User: My starting design is a 63-residue minibinder against an RCK C-terminal domain-containing protein.

Target: MLIKLTEVCNNNAVTSRQTFLLREIFINPHQVVMIREDFRLKELNESGMIKEGLSPDHRFSKLTINRGQSGAEIVVVGDPTTIEEILQGSGPQLLRG

Starting design: DREKKELIRYAIKEGGVTIKEILMVYDIAEFIRKELGLSKEEEDRAFILLLKMLIAIKAKQRQ

Here is the predicted structure of the unmutated complex.
Amino acid sequence: MLIKLTEVCNNNAVTSRQTFLLREIFINPHQVVMIREDFRLKELNESGMIKEGLSPDHRFSKLTINRGQSGAEIVVVGDPTTIEEILQGSGPQLLRG
Amino acid sequence: DREKKELIRYAIKEGGVTIKEILMVYDIAEFIRKELGLSKEEEDRAFILLLKMLIAIKAKQRQ
Repeated sequence: MLIKLTEVCNNNAVTSRQTFLLREIFINPHQVVMIREDFRLKELNESGMIKEGLSPDHRFSKLTINRGQSGAEIVVVGDPTTIEEILQGSGPQLLRG
Repeated sequence: DREKKELIRYAIKEGGVTIKEILMVYDIAEFIRKELGLSKEEEDRAFILLLKMLIAIKAKQRQ
């Protein structure tokens, strides 16, 4: 079962300006080795550098993904506790009202 | 730190600095902090100085 998250990635268009892009990513939760909060992205978001209109209160997590010999890192929207709960299969049941 | 955030905005919007370069400045400031045993506040000052230097370099390249 794959889990949907929102990835923050660099848009490396051919222009001289780099911007971030938010896109959906589907992750195998068994491949996630580590979750850490990404305070650099939080700071960049507070500076308005991620996306126009995005709340400055968002938190971000860096995930280390097991890809055989070398790990890959991705950054996603959400604090580490929320992301961990999502990965444990609490998907539609994350919201408590 | 408002000064740090405002400098980041300027660097990207006006200073010719890319997001990748901002992330590199973060790495350098962290390295300096660890090597010299600096506080978090001193790391922020190092970041600001490094970013100001990069902005100046970019300005000379655009002449």

How does it sit on the target?

Reply: It uses two helices. On binder helix 1, K4 and K5 form salt bridges with target E43 and E46, R9 hydrogen bonds to the backbone of target E46 and S47, and I8 and I12 rest against target L44 and M49. On helix 2, I19 meets target F20, while D27 and E30 pair with target R40. Binder Y26 lies across target R40, E43 and L44, hydrogen bonding to R40 and E43. All structures and binding changes here are computed, not measured.

User: Should I8->L with I12->F be considered a gain-of-binding variant?

Reply: Yes, it is predicted to gain binding. In helix 1, L8 keeps isoleucine's contact with target L44, while F12 keeps target M49 and also reaches T19. The larger ring plausibly covers more of these target loops, though the two mutations share the result. This variant becomes the parent sequence, on which further mutations are made.

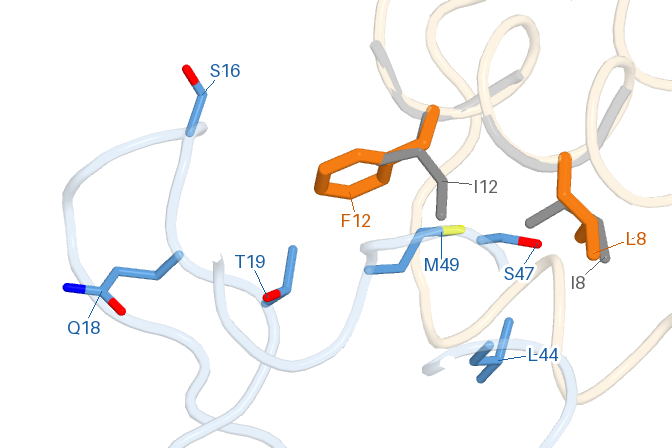
I8->L and I12->F near target T19, L44 and M49, with old side chains gray, new ones orange and target residues blue. In every panel, a dashed line is a polar contact in that particular model; the text follows the consensus of the predictions, so the two can differ.

User: Does K20->N give the target a stronger partner than the parent sequence?

Reply: Yes, a stronger predicted partner. Binder K20, in helix 2, has no consistent contact, whereas N20 hydrogen bonds to N10 on a target strand. A short amide seems better placed to meet that side chain than a long, flexible lysine. The mutation is kept.

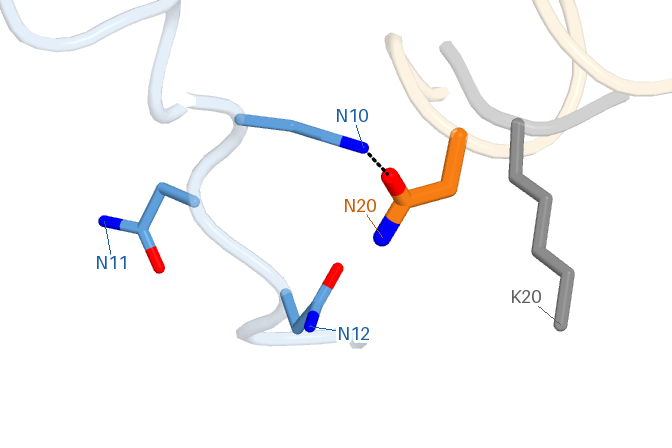
K20->N beside target N10, N11 and N12.

User: Describe the change in predicted affinity from Y26->K with E30->D.

Reply: Predicted affinity falls sharply. In the parent's helix 2, Y26 lies against target R40 and hydrogen bonds to E43, and binder E30 pairs with R40. The variant cannot be placed reliably, so its contacts are unknown. Trading a ring for a positive charge beside an arginine could be costly, but the effects cannot be separated. Neither mutation is kept.

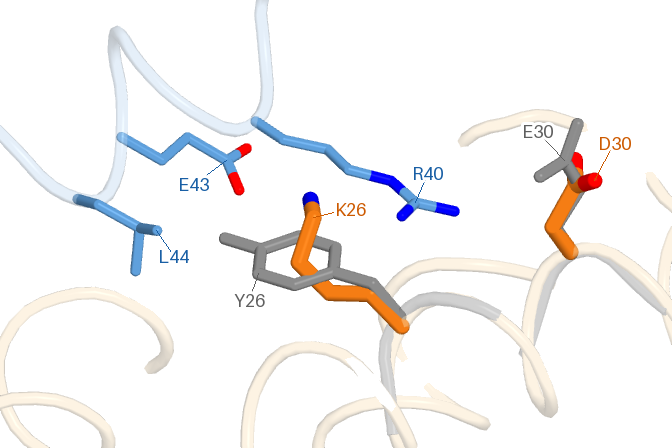
Y26->K and E30->D laid onto the parent's pose, near target R40, E43 and L44.

User: Describe the binding consequence of L8->R.

Reply: A large predicted decline. Binder L8 sits against target M49, while R8 makes a salt bridge with target E43 and hydrogen bonds to its backbone and to S47. Meanwhile, binder K4 and K5 lose their packing against target E43 and E46. The long, charged side chain appears to win its polar contacts at its neighbors' expense. L8 stays.

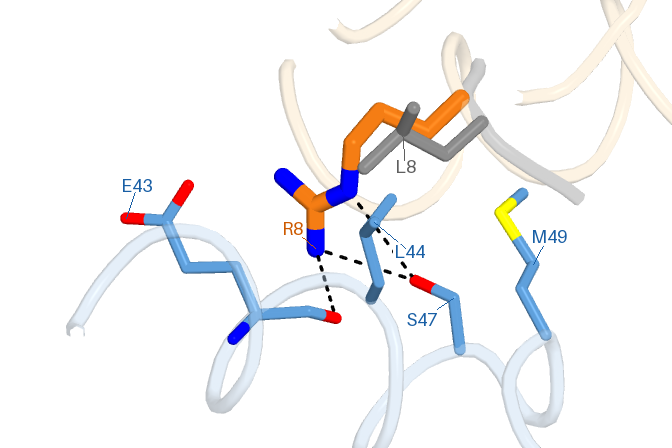
L8->R among target E43, L44, S47 and M49.

User: Suppose someone swaps in K5->I. Is that an upgrade for binding?

Reply: Yes, a predicted upgrade. This helix 1 position gives up its salt bridge with target E46, but I5 nestles against target E43 and E46 and has a backbone hydrogen bond with S47. Glutamates have nonpolar stems, and covering them may be worth more than an exposed charge pair. I5 joins the parent sequence.

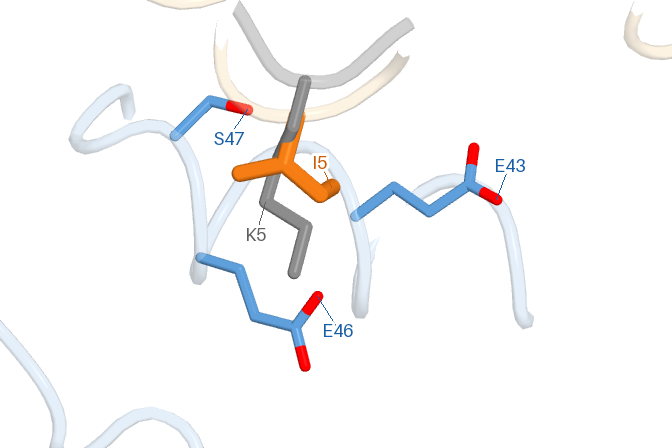
K5->I beside target E43, E46 and S47.

User: True or false: with K4->H, the binder no longer binds as well as the parent sequence.

Reply: True, it is predicted to bind less well. H4, in helix 1, still touches target E43, but a hydrogen bond replaces lysine's salt bridge. Histidine is mostly uncharged, so charge probably matters here. An added contact between binder L8 and target L44 does not compensate, and K4 stays.

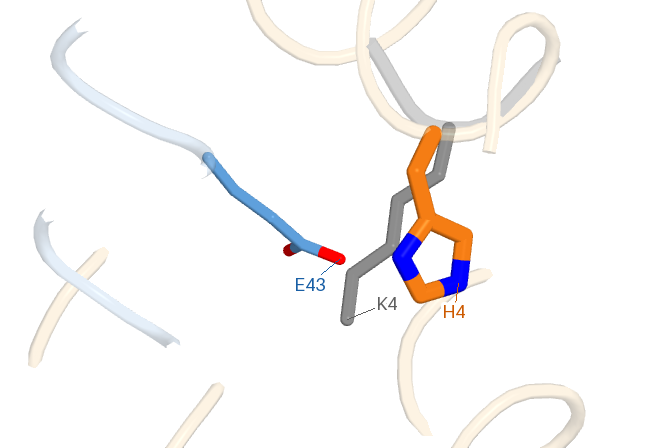
K4->H beside target E43.

User: Is the combination of I5->V, R9->K, F12->H and K13->N a gain-of-binding variant?

Reply: No, it is expected to lose binding. All four lie in helix 1. V5 loses target E43 while contacting E46 and S47, and K9 trades a hydrogen bond to the target's E46 backbone for contact with S47. H12 keeps target M49 but exchanges Q18 and T19 for R17, and position 13 remains marginal. Less nonpolar bulk at 5 and 12 may be responsible, though no mutation is isolated. None is kept.

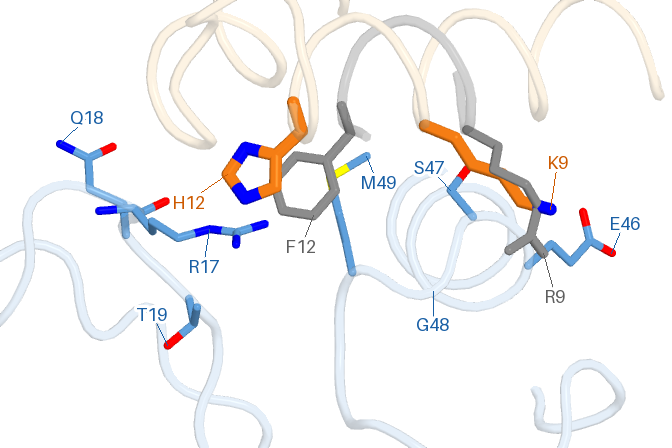
F12->H and R9->K near target R17, T19, E46, S47 and M49.

User: Could you check whether D27->N makes a stronger partner for the target?

Reply: It makes an equivalent one in the predictions. The salt bridge from helix 2 to target R40 becomes a hydrogen bond, suggesting that a neutral polar group suffices while binder E30 still supplies a charge. The parent sequence keeps D27.

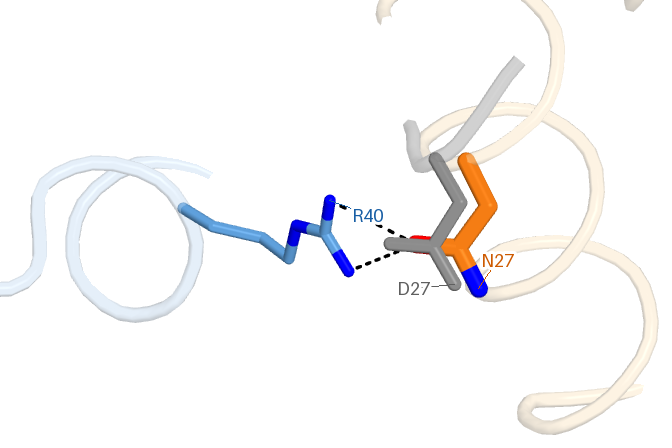
D27->N beside target R40.

User: How does predicted affinity change with E30->Q?

Reply: It holds steady in the predictions. Binder E30, a turn further along helix 2, forms a salt bridge with target R40, whereas Q30 only grazes it. Either acid seems dispensable while the other remains. E30 stays.

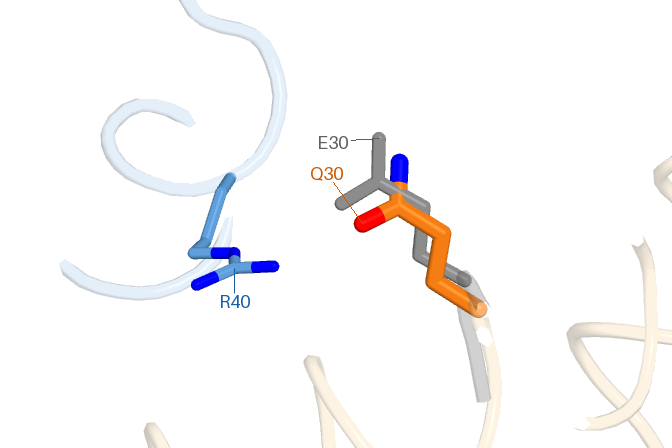
E30->Q beside target R40.

User: In brief, what is the binding consequence of L8->R, F12->H, K40->E and L49->K together?

Reply: A steep computed decline. Binder R8 again leaves target M49 for E43 and S47, and binder K4 and I5 lose packing against the target's glutamates. H12 holds target M49 but loses Q18 and T19. Binder positions 40 and 49, in helix 3, have no lasting contact before or after. New contacts from binder R9 and L23 do not rescue the variant. L8->R, so damaging alone, could account for much of this, and the parent sequence stands.

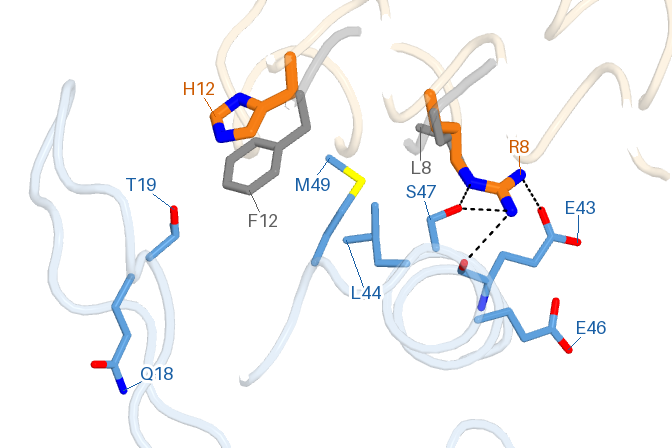
L8->R and F12->H near target Q18, T19, E43, S47 and M49.

User: Would swapping in I5->Q be an upgrade?

Reply: No, a predicted downgrade. Where binder I5 fits against target E43 and E46, Q5 only brushes E46 and S47. Binder F12 also loses target T19, and Y26 shifts its packing from target L44 to E43. This supports the idea that nonpolar packing at position 5 helps seat the binder. I5 stays.

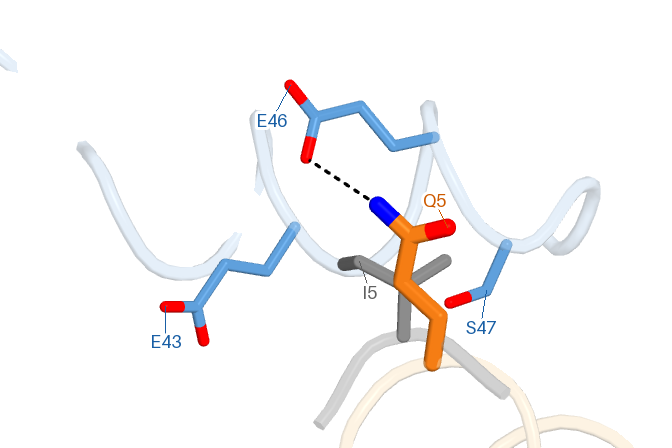
I5->Q near target E43, E46 and S47.

User: True or false: with I5->R and Y26->F, binding falls short of the parent sequence.

Reply: True, modelled binding is far weaker. R5 touches target E46 and S47 but lacks isoleucine's E43 contact and backbone hydrogen bond. F26 lies against target R40 and E43, without the L44 contact or the hydroxyl that bonds to E43. Binder F12 and I19 both lose target T19. Either mutation could contribute, and neither is kept.

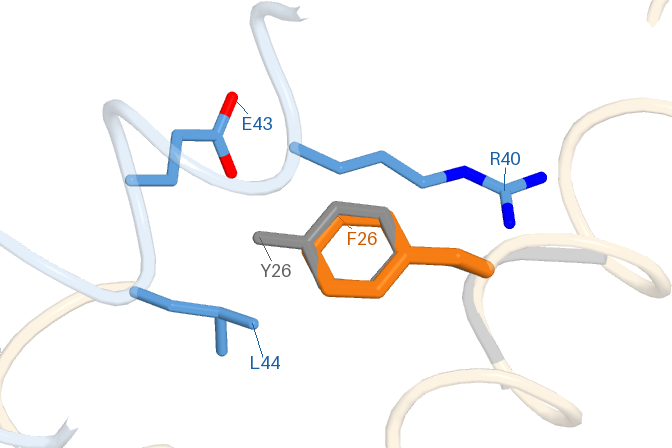
Y26->F near target R40, E43 and L44.

User: Does I5->K with F12->A count as a gain-of-binding variant?

Reply: No, it has a large predicted loss. Of isoleucine's contacts, K5 retains only target E46. A12 still meets target M49 but not Q18 or T19, and binder I19 loses T19 too. Lysine at 5 simply undoes an earlier gain, so the larger drop suggests that removing the ring adds its own cost. The parent sequence is unchanged.

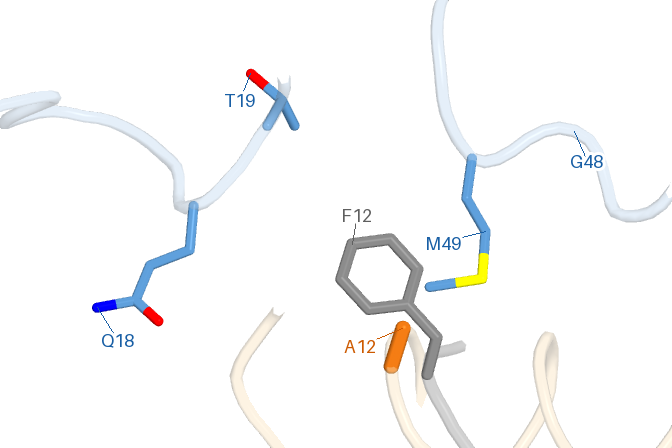
F12->A near target Q18, T19 and M49.

User: Does Y26->F alone give the target a stronger partner?

Reply: No, a weaker one by prediction. The ring still rests on target R40 and L44, but the hydrogen bond to E43 is gone. Elsewhere, binder F12 loses target T19 and N20 gains a hydrogen bond to target Q18. Since only a hydroxyl is removed, its bond probably matters. The steeper loss when I5->R is added implies that arginine does harm too. Y26 stays.

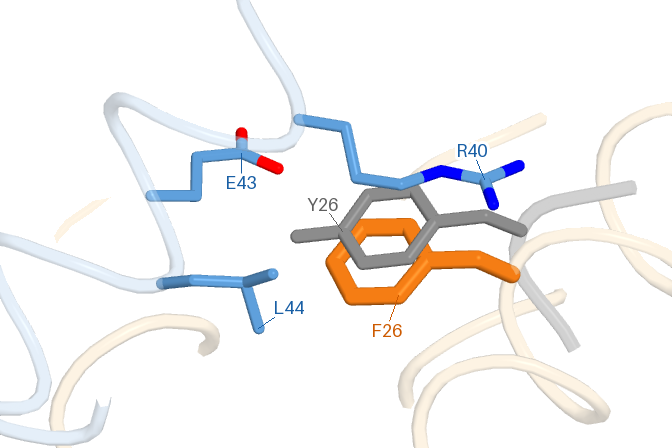
Y26->F beside target R40, E43 and L44.

User: What happens to predicted affinity with L8->I and R9->K?

Reply: Predicted affinity is about the same. Both new side chains lean on target S47, replacing leucine's contact with M49 and arginine's bond to the E46 backbone. Binder I5, F12 and T18 gain contacts with target S47, R17 and S16 respectively, while binder I22 loses target M49. Gains and losses seem to cancel, and the variant is not adopted.

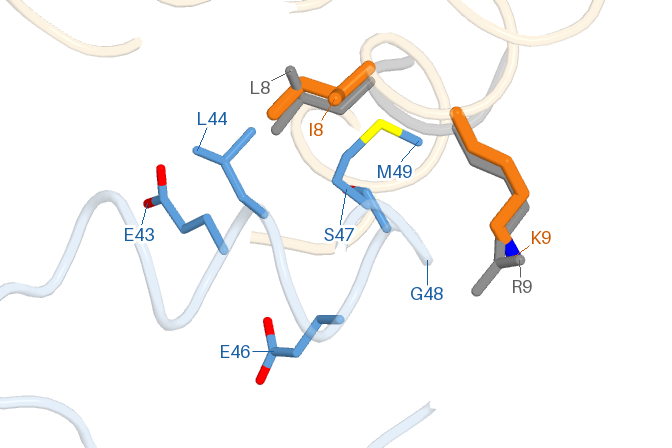
L8->I and R9->K near target E46, S47 and M49.

User: Sum up the binding consequence of L23->I.

Reply: Essentially none is predicted. Binder L23, in helix 2, only skims target F20, R40 and L44, and I23 is similarly loose against N10, F20 and R40. Such light contact probably cannot distinguish the two shapes. L23 stays.

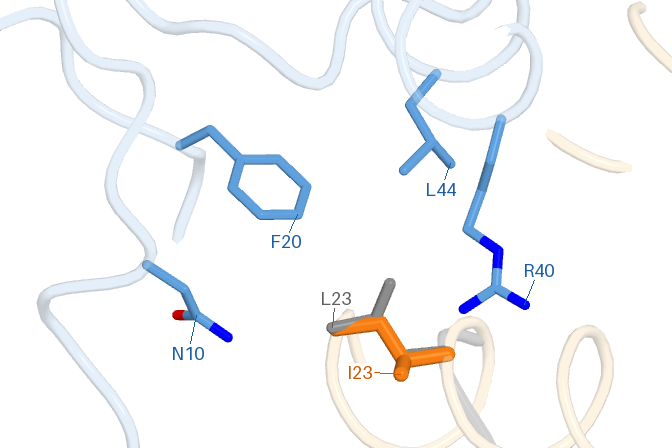
L23->I among target N10, F20, R40 and L44.

User: Suppose N20->Y and Y26->D go in together. Is that an upgrade?

Reply: No, a severe predicted downgrade, and the binder sits differently. Y20 gives up target N10 to hydrogen bond with E7 and touch I74. D26 loses tyrosine's packing and its bond to target E43, forming a salt bridge with R40 but lying near the negative charge of target D38. That repulsion and the missing ring may both hurt, although the changed pose and paired mutations obscure the cause. Neither is kept.

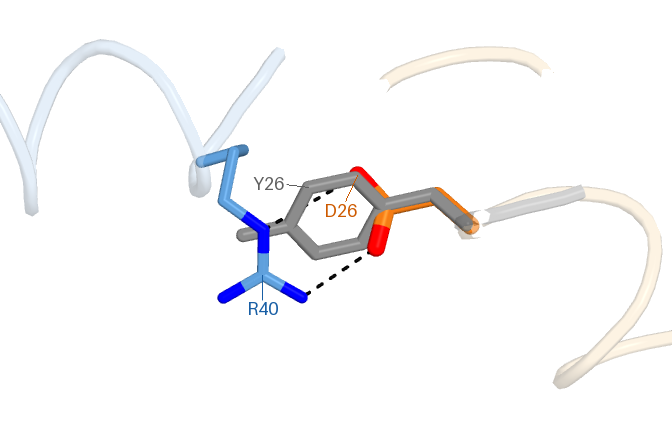
Y26->D near target R40, with the old binder laid onto the new pose.

User: True or false: with D1->S, L8->I, R9->S and K13->E, the binder no longer binds as well as the parent sequence.

Reply: False, it is predicted to bind better. Binder position 1, in a loop, has no stable contact either way. In helix 1, position 8 moves from target M49 to S47, S9 loses the bond to the target's E46 backbone, and position 13 goes from grazing target S47 to grazing R17. Binder I5 gains packing with target S47 and F12 a backbone hydrogen bond with R17, while binder I19 and I22 lose target T19 and M49 respectively.

Similar shifts accompany the neutral L8->I and R9->K variant, so the contacts do not explain the gain. Less positive charge near target R17 is one possibility. All four mutations are kept.

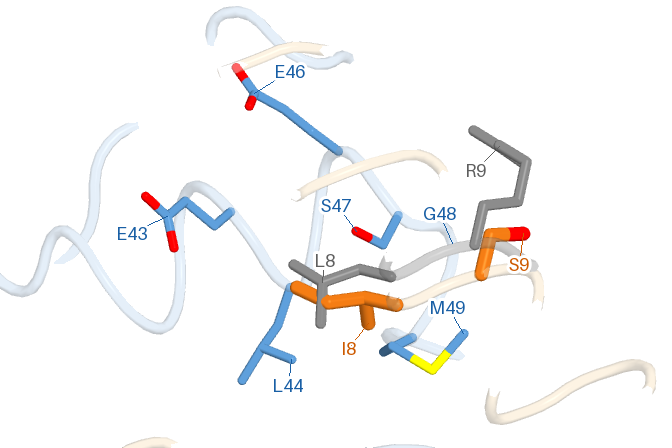
L8->I and R9->S near target E46, S47 and M49.

User: Which design is best overall?

Reply: That variant is, with a confidently modelled interface and far better predicted binding than the start. It carries D1->S, K5->I, R9->S, I12->F, K13->E and K20->N, with position 8 back at isoleucine.

Final design: SREKIELISYAFEEGGVTINEILMVYDIAEFIRKELGLSKEEEDRAFILLLKMLIAIKAKQRQ

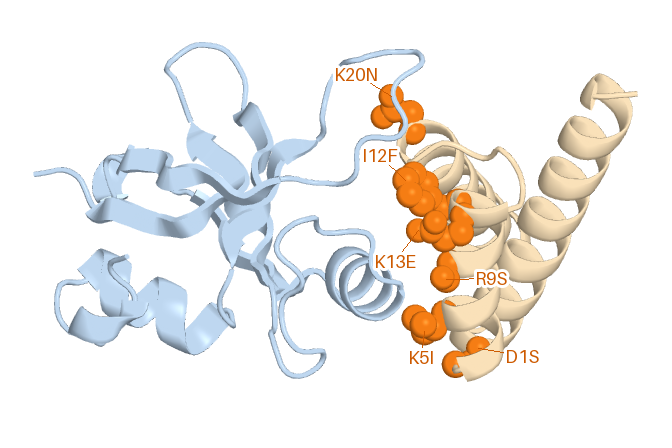
The final complex, with the target pale blue, the binder pale orange and side chains that differ from the start as orange spheres.

User: What does this target want from a binder?

Reply: Along the target helix bearing E43, E46 and S47, the predictions favor a positive lysine at binder position 4, a nonpolar isoleucine at 5, and leucine or isoleucine at 8. At 12 they favor phenylalanine spanning target R17, T19 and M49, though that evidence comes from combined mutations.

On binder helix 2, they favor asparagine at 20 to meet target N10, and tyrosine at 26, with its ring on target R40 and L44 and its hydroxyl bonded to E43. Nonpolar binder I19 and L23 cover target F20. Binder D27 and E30 pair with target R40, and either one alone can become an amide.

The predictions argue against arginine at 8, long polar or charged side chains at 5, histidine at 4, a small or polar residue at 12, and replacing Y26. An extra salt bridge is a poor guide by itself, since several variants that form one while losing packing are predicted to bind less well.